# Reading side-chain changes in a nanobody against an EVE domain protein

The target is an EVE domain-containing protein from Emiliania huxleyi.

Target sequence: FWLIKSEPADYSIAALRVEGRTVWDGVRNPTARKHLRAMQVGDQCLFYHSSCKQIGVVGLATVCRAHYADPADQAWAVVDVEYQDTYRQIISLDALKQHRDGALAGMALFKMSRLSVQPVS

Starting nanobody, numbered sequentially along the chain: QVQLQESGGGLVQAGGSLRLSCAASGNISSINRLGWYRQAPGKEREFVAGINYVYTAYADSVKGRFTISRDNAKNTVYLQMNSLKPEDTAVYYCAAGVSINSPRYWGQGTQVTVSS

In silico complex, binder last:
Amino acid sequence: FWLIKSEPADYSIAALRVEGRTVWDGVRNPTARKHLRAMQVGDQCLFYHSSCKQIGVVGLATVCRAHYADPADQAWAVVDVEYQDTYRQIISLDALKQHRDGALAGMALFKMSRLSVQPVS
Amino acid sequence: QVQLQESGGGLVQAGGSLRLSCAASGNISSINRLGWYRQAPGKEREFVAGINYVYTAYADSVKGRFTISRDNAKNTVYLQMNSLKPEDTAVYYCAAGVSINSPRYWGQGTQVTVSS
């Protein structure tokens, strides 16, 4: 699994559901770029809403195109994702934190708040 | 900064057509995501159509009737609206963005009114 972060005011899971597919672009962090380049078609991404009233995992997307150069700057990478599912209940940041010393130990989400693309074990 | 100006709205009878235009100006070289949204009185703003460098997308309520297109030479996005219905009545907003996690720019809106 992967986790991809978006502010819902910028791009929400509802926007992805209506559009069906989009390019996950504008990533300008070298660690996140490494993760994008490691994604394969069919990989599942947890869709995470940040900087909003209800912060947490809101749904699921699937990688539908493996990495290619970002059209805005070829030094960076993008992937394409497609809508998979919207959860009826958000998996809140507080709920995720309750598992930080167990199954979710080492998640960059708890250490690297600005990392918008990261792996999930 | 990016400025967006919508035009082409107006009053039209049901079954008619309108073409909306959105001209982009300012620092627009990095704008790769363009779309149309609409808001009817008392309702939330909803997605209508979007275009980026790979995909076009449409809300189910407008598929087959509306077509989004882009003229990169004019920095303009269009919404061709055919077979208009009274429920298409709304203020239509153009939106533009650099990337998925960047704030979007919004136009002022243009009123579309479809009479029965």
């Amino acid at each position: 699994f992967w986790l991809i972060k978006s502010e819902p005011a910028d791009y929400s899971i509802a926007a992805l559901r209506v559009e069906g597919r989009t390019v996950w672009d504008g990533v300008r962090n070298p660690t996140a770029r490494k993760h994008l380049r490691a994604m394969q078609v069919g990989d599942q991404c947890l869709f995470y809403h940040s900087s909003c009233k209800q912060i947490g995992v809101v749904g699921l997307a699937t990688v539908c195109r493996a990495h290619y150069a970002d059209p805005a700057d070829q030094a960076w990478a993008v992937v394409d994702v497609e809508y998979q599912d919207t959860y009826r209940q958000i998996i809140s940041l507080d709920a995720l934190k309750q598992h930080r010393d167990g199954a979710l130990a080492g998640m960059a989400l708890f250490k690297m708040s600005r990392l918008s693309v990261q792996p999930v074990s | 900064q990016v400025q967006l100006q919508e035009s082409g709205g107006g009053l039209v009878q049901a079954g008619g057509s309108l073409r909306l235009s959105c001209a982009a100006s300012g620092n627009i070289s990095s704008i790769n995501r363009l779309g149309w949204y609409r808001q009817a009185p008392g309702k939330e703003r909803e997605f209508v159509a979007g275009i980026n460098y790979v995909y076009t997308a449409y809300a189910d309520s407008v598929k087959g009737r509306f077509t989004i297109s882009r003229d990169n030479a004019k920095n303009t996005v269009y919404l061709q609206m055919n077979s208009l219905k009274p429920e298409d009545t709304a203020v239509y907003y153009c939106a533009a963005g650099v990337s998925i996690n960047s704030p979007r720019y919004w136009g002022q809106g243009t009123q579309v009114t479809v009479s029965s």

Every structure and binding outcome here comes from prediction rather than from experiment.

## 1. What does Y55->S/S102->G do to the starting nanobody?

Predicted affinity falls sharply, and the starting design stays. Binder Y55, in CDR2, lies against target R21, T22, V23 and D80 and hydrogen-bonds to D80, while binder S102, in CDR3, only grazes target D10. The variant has no reliable placement. Serine may be too short to cover that strand surface, though glycine could also loosen CDR3.

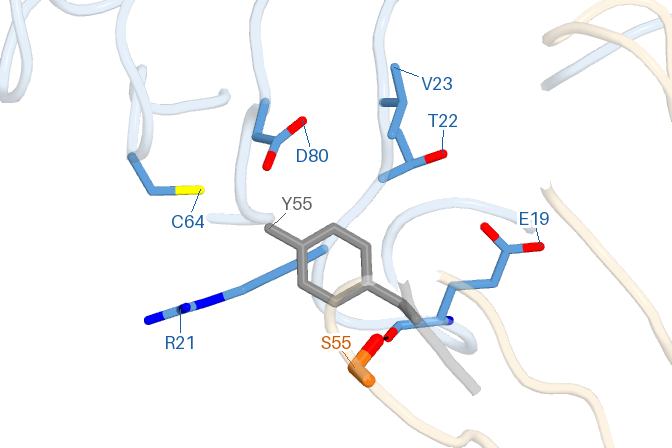
Y55->S near target R21, T22, V23 and D80, with the old side chain gray, the new one orange and target residues blue. Dashes in these pictures mark polar contacts in a single prediction; the text counts only contacts that most of the models share.

## 2. How does Y55->S/S102->I compare?

This too is a large predicted loss against the start, with no dependable pose. A branched hydrophobic residue at binder 102 serves no better than glycine. Suspicion falls on the shared serine at 55, although it is never tested alone.

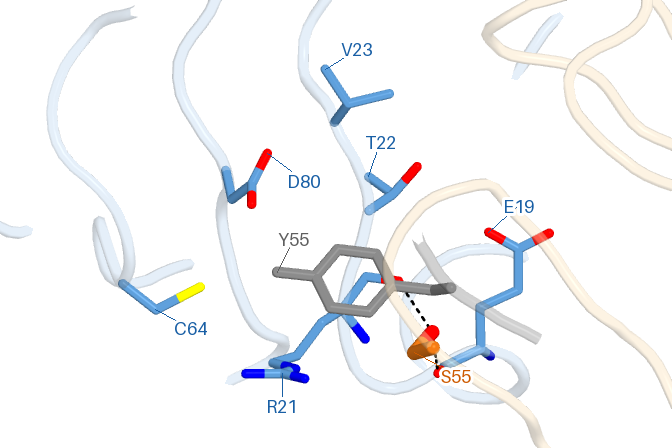
Y55->S beside target R21, T22, V23 and D80.

## 3. What should we expect from N32->Y/Y53->F?

The pair is predicted to impair binding and is dropped. Binder N32, in CDR1, merely brushes target A72, while Y53, in CDR2, rests on target V23 and P71 and hydrogen-bonds to D25. Phenylalanine lacks the hydroxyl, and tyrosine adds bulk at 32, but the uncertain pose cannot show which matters.

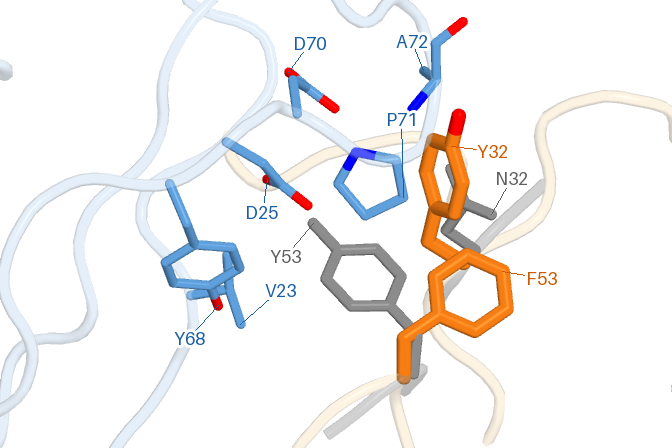
Y53->F and N32->Y near target V23, D25, P71 and A72.

## 4. Where does Y55->W/I100->F lead?

Predicted binding is much weaker, so the start remains. Binder I100, in CDR3, nestles against target Y11 and W24 while its backbone hydrogen-bonds to D25. Both changes enlarge residues already in contact, so crowding is plausible, though the variant cannot be placed with confidence.

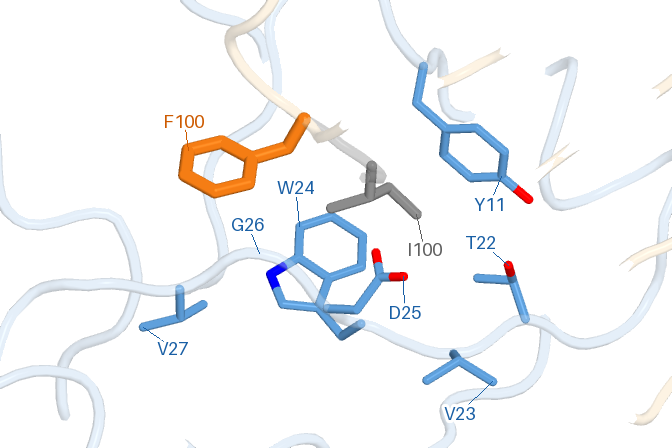
I100->F near target Y11, W24 and D25, with the variant laid onto the earlier design's pose.

## 5. What happens with V54->L/N101->H?

Predicted affinity rises, making this the best design so far. In CDR3, binder N101 hydrogen-bonds to target S6 and the K5 backbone, whereas histidine lies against G26 and V27. Its flat ring may suit that loop, where glycine leaves the backbone exposed. In CDR2, V54 touches target V23, but leucine makes no consistent contact here. Neither change can be credited separately.

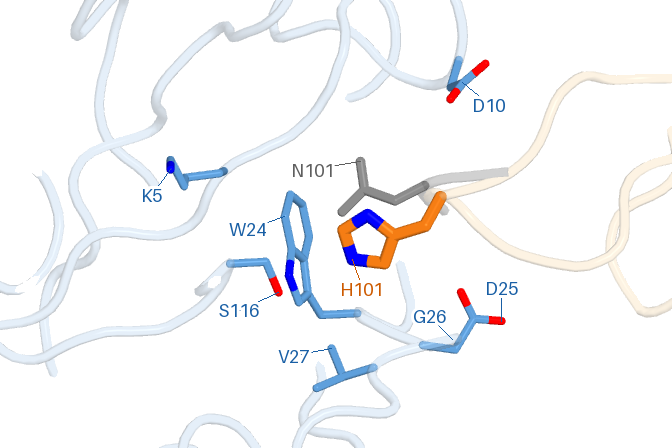
N101->H among target K5, W24, G26 and V27.

## 6. With those in place, what about Y55->F/S102->Y?

The result is a large predicted loss, and trial 5 stands. Phenylalanine keeps the ring at binder 55 but cannot hydrogen-bond to target D80, and tyrosine puts a bulky group near target D10. With no trustworthy pose, the cause stays open.

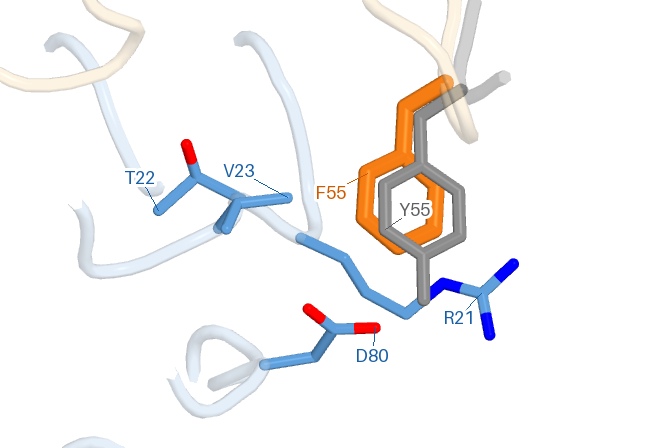
Y55->F beside target R21, T22, V23 and D80.

## 7. How does the nanobody respond to V98->L/R104->I?

These CDR3 changes are predicted to improve binding, and both are carried forward. Binder 98 only skims target D25 before and after. Binder R104 is scarcely in contact with target D10, whereas isoleucine settles against it, so fit may matter more than opposite charge here.

CDR1 also rearranges. Binder R33 gives up its salt bridge to target D25 and its hydrogen bonds to T22 and the V23 backbone, while binder N32 now hydrogen-bonds to D25 and that backbone.

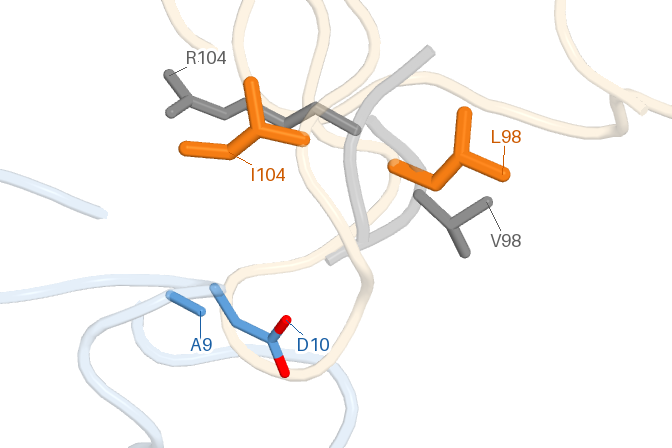
R104->I and V98->L, with target A9 and D10.

## 8. What comes of R33->Y/I100->R?

Predicted affinity decreases steeply, leaving trial 7 in place. In the best design so far, binder R33 leans on target Y11 and forms a salt bridge with E19. Tyrosine removes that charge, while arginine at 100 brings a long charged chain to the aromatic surface of target Y11 and W24. Either could explain why no convincing complex emerges.

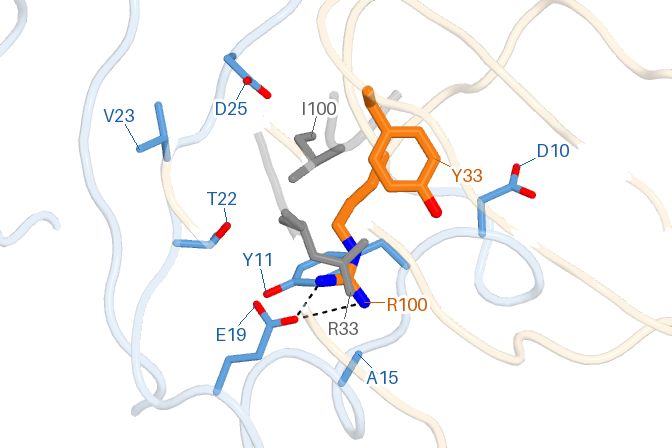
I100->R and R33->Y near target Y11, E19 and D25.

## 9. Which way does N52->Y/L54->H move things?

Predicted binding is weaker, and neither CDR2 change is kept. Binder N52 hydrogen-bonds to the backbone of target R21, whereas tyrosine rests on E19. Binder L54, by now touching target V23, gives way to a histidine that hydrogen-bonds to D80.

Binder N32 also loses its hold on target V23 and D25. New hydrogen bonds from binder R33 to target T22 and binder Y53 to target D25 apparently do not compensate.

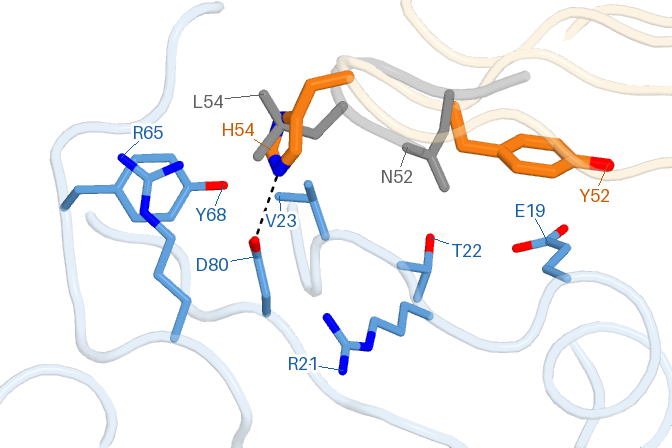
L54->H and N52->Y near target E19, R21, V23 and D80.

## 10. What is the effect of R33->P/I100->Y?

A large predicted loss follows, with the binding mode unresolved, so trial 7 holds. Proline cannot form the salt bridge to target E19 and constrains the CDR1 backbone. Tyrosine, like phenylalanine and arginine, may be too large for binder 100, though each comes with a second change.

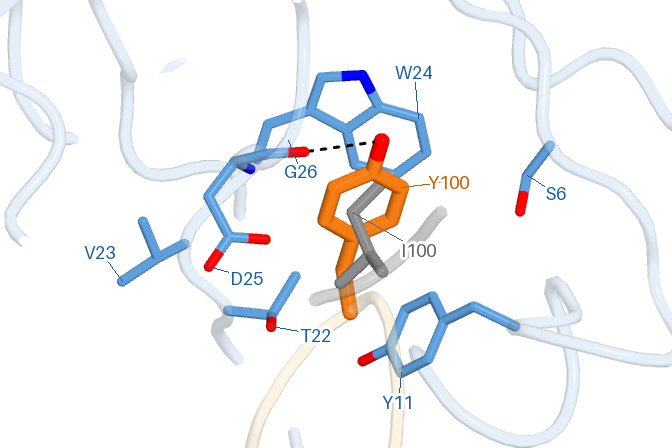
I100->Y beside target Y11, W24 and D25.

## 11. How does S30->F/Y53->H fare?

Predicted affinity falls, and the pair is set aside. Binder S30, in CDR1, only brushes target A72, while phenylalanine covers both P71 and A72. Histidine at 53 keeps target V23 and hydrogen-bonds to Y68 but leaves P71.

Nearby, binder N52 loses the target's R21 backbone, binder L54 loses V23, and binder Y55 loses T22. The added contacts seem to come at the expense of CDR2's fit.

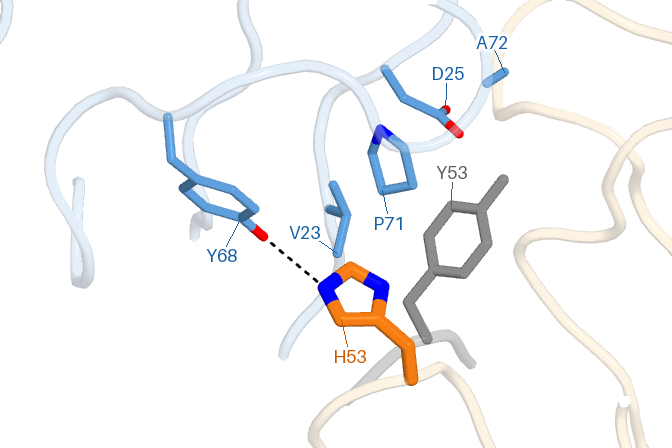
Y53->H near target V23, Y68 and P71.

## 12. What does Y55->M/S102->D bring?

It brings a predicted gain and becomes the best design so far. Binder M55 touches only target R21, giving up tyrosine's contact with T22 and hydrogen bond to D80, so that bond is dispensable here. Binder L54 now reaches target R21 and T22, and binder N52 hydrogen-bonds to E19, although binder A57 loses E19.

Long, flexible methionine may let CDR2 settle in a way that short serine and rigid rings do not. Binder D102 remains at the fringe of target D10, and its contacts do not explain any benefit.

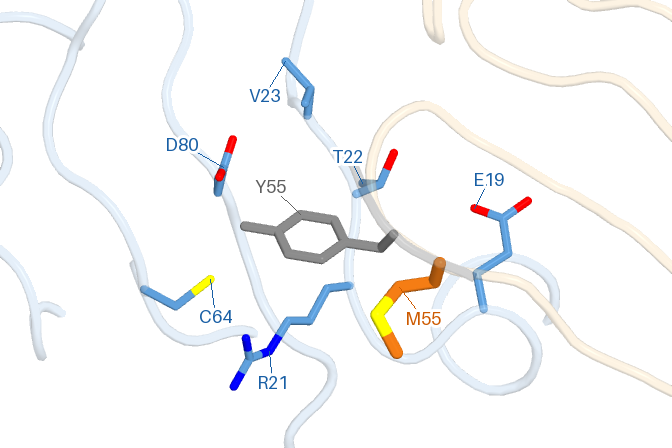
Y55->M beside target E19, R21, T22 and D80.

## 13. Next, what about N32->H/Y53->V?

Predicted affinity decreases, so trial 12 stays. Histidine at binder 32 still hydrogen-bonds to target D25 but trades the bond to the V23 backbone for one to T22. Valine at 53 keeps target V23 without reaching P71. Proline rings often stack well against aromatic side chains, so that missing contact may be costly.

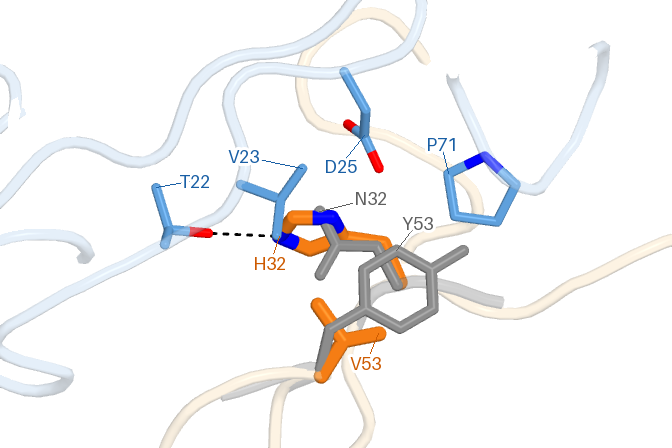
N32->H and Y53->V near target T22, V23, D25 and P71.

## 14. What follows from Y53->P/I100->V?

This pair is predicted to impair binding and is not kept. Binder V100 preserves isoleucine's contacts with target Y11, W24 and D25. Binder P53 keeps target V23 but loses P71, and binder A57 slips off target V18. The visible losses point toward position 53, though the smaller valine may contribute.

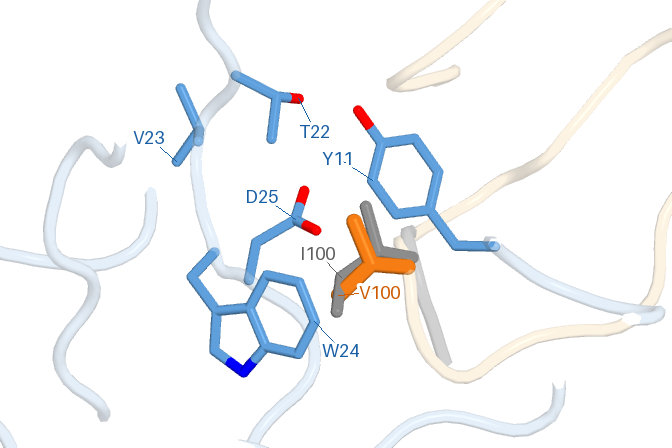
I100->V beside target Y11, W24 and D25.

## 15. What do you expect of L54->N/D102->S?

Predicted binding is far weaker, and trial 12 remains. Binder L54 spans target R21, T22, V23 and D80, whereas polar asparagine finds no lasting contact. Position 102 stays marginal to target D10.

Binder N32 lets go of target V23 and D25, while binder R33 and N52 hydrogen-bond to target T22 and binder Y53 to target D25. As in trial 9, this suggests that leucine helps support the arrangement around N32.

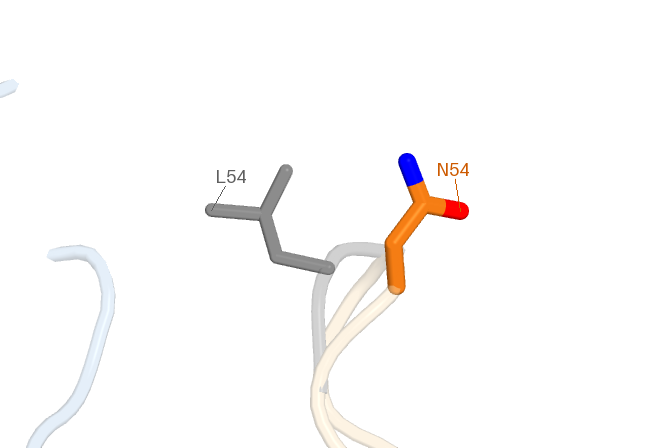
L54->N, with the old binder laid onto the new pose and no target residue close enough to be drawn.

## 16. How does Y53->R/L54->Y turn out?

Predicted affinity drops sharply, and both changes are discarded. Binder R53 keeps target V23 and hydrogen-bonds to Y68, but loses P71 and approaches target R65, whose positive charge probably repels it. Binder Y54 touches target R21 and hydrogen-bonds to D80 but abandons T22 and V23, and binder M55 loses R21. New hydrogen bonds from CDR1 to target T22 and the D10 backbone seem unable to offset this.

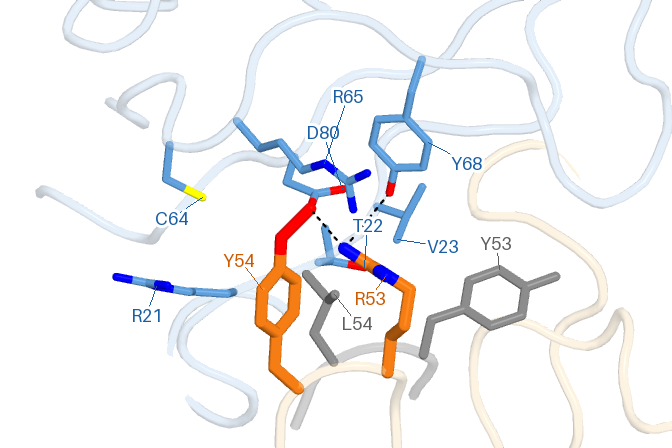
L54->Y and Y53->R near target R21, V23, R65, Y68 and D80.

## 17. What does D102->Y/P103->E do?

It produces a large predicted loss against trial 12. Binder 102 still only grazes target D10, while position 103 goes from slight contact to a backbone hydrogen bond with it. The contacts do not explain the loss. Proline may help shape CDR3, or glutamate may sit poorly beside an acidic residue.

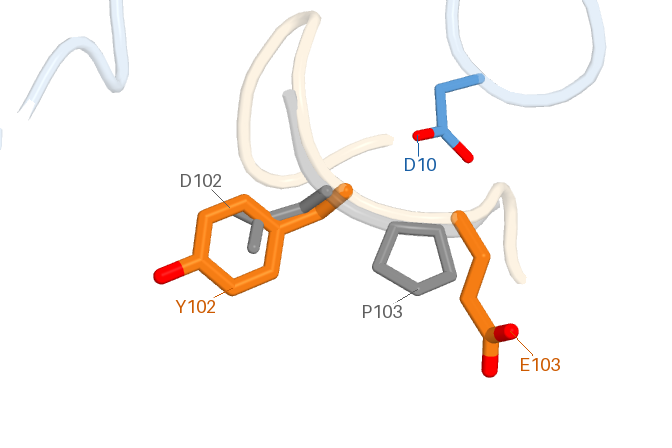
P103->E and D102->Y beside target D10.

## The best design overall

The design from trial 12 carries V54->L/Y55->M/V98->L/N101->H/S102->D/R104->I, and its predicted binding is much stronger than that of the start.

Final nanobody: QVQLQESGGGLVQAGGSLRLSCAASGNISSINRLGWYRQAPGKEREFVAGINYLMTAYADSVKGRFTISRDNAKNTVYLQMNSLKPEDTAVYYCAAGLSIHDPIYWGQGTQVTVSS

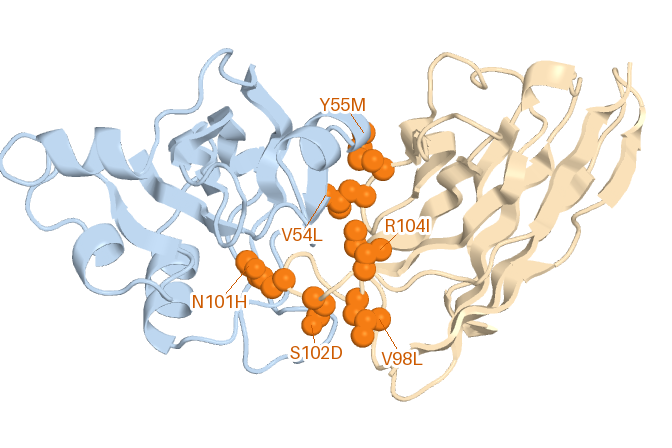
The whole final complex, with the target pale blue, the binder pale orange and side chains that differ from the start as orange spheres.

## What does this target want from a binder?

The predictions favor a close fit along the target's stretch from R21 to V27, although paired changes make each single-position preference an inference. In CDR2, they favor tyrosine at 53 against target V23 and P71, leucine at 54 across the strand surface, and flexible methionine at 55 against R21. In CDR3, they favor a compact aliphatic residue at 100 against target Y11 and W24, histidine at 101 over W24, G26 and V27, and isoleucine at 104 against D10.

Polar side chains complete the modelled interface. Binder N32 hydrogen-bonds to target D25 and the V23 backbone, binder N52 to target E19 and the R21 backbone, and binder R33 pairs with target E19. Framework F47 and CDR2 A57 cover target V18.

The predictions discourage large side chains at binder 100, polar replacements at 54, positive charge near target R65, and replacing Y53 or the D102 and P103 pair. They also disfavor buying a new hydrogen bond at the cost of existing packing.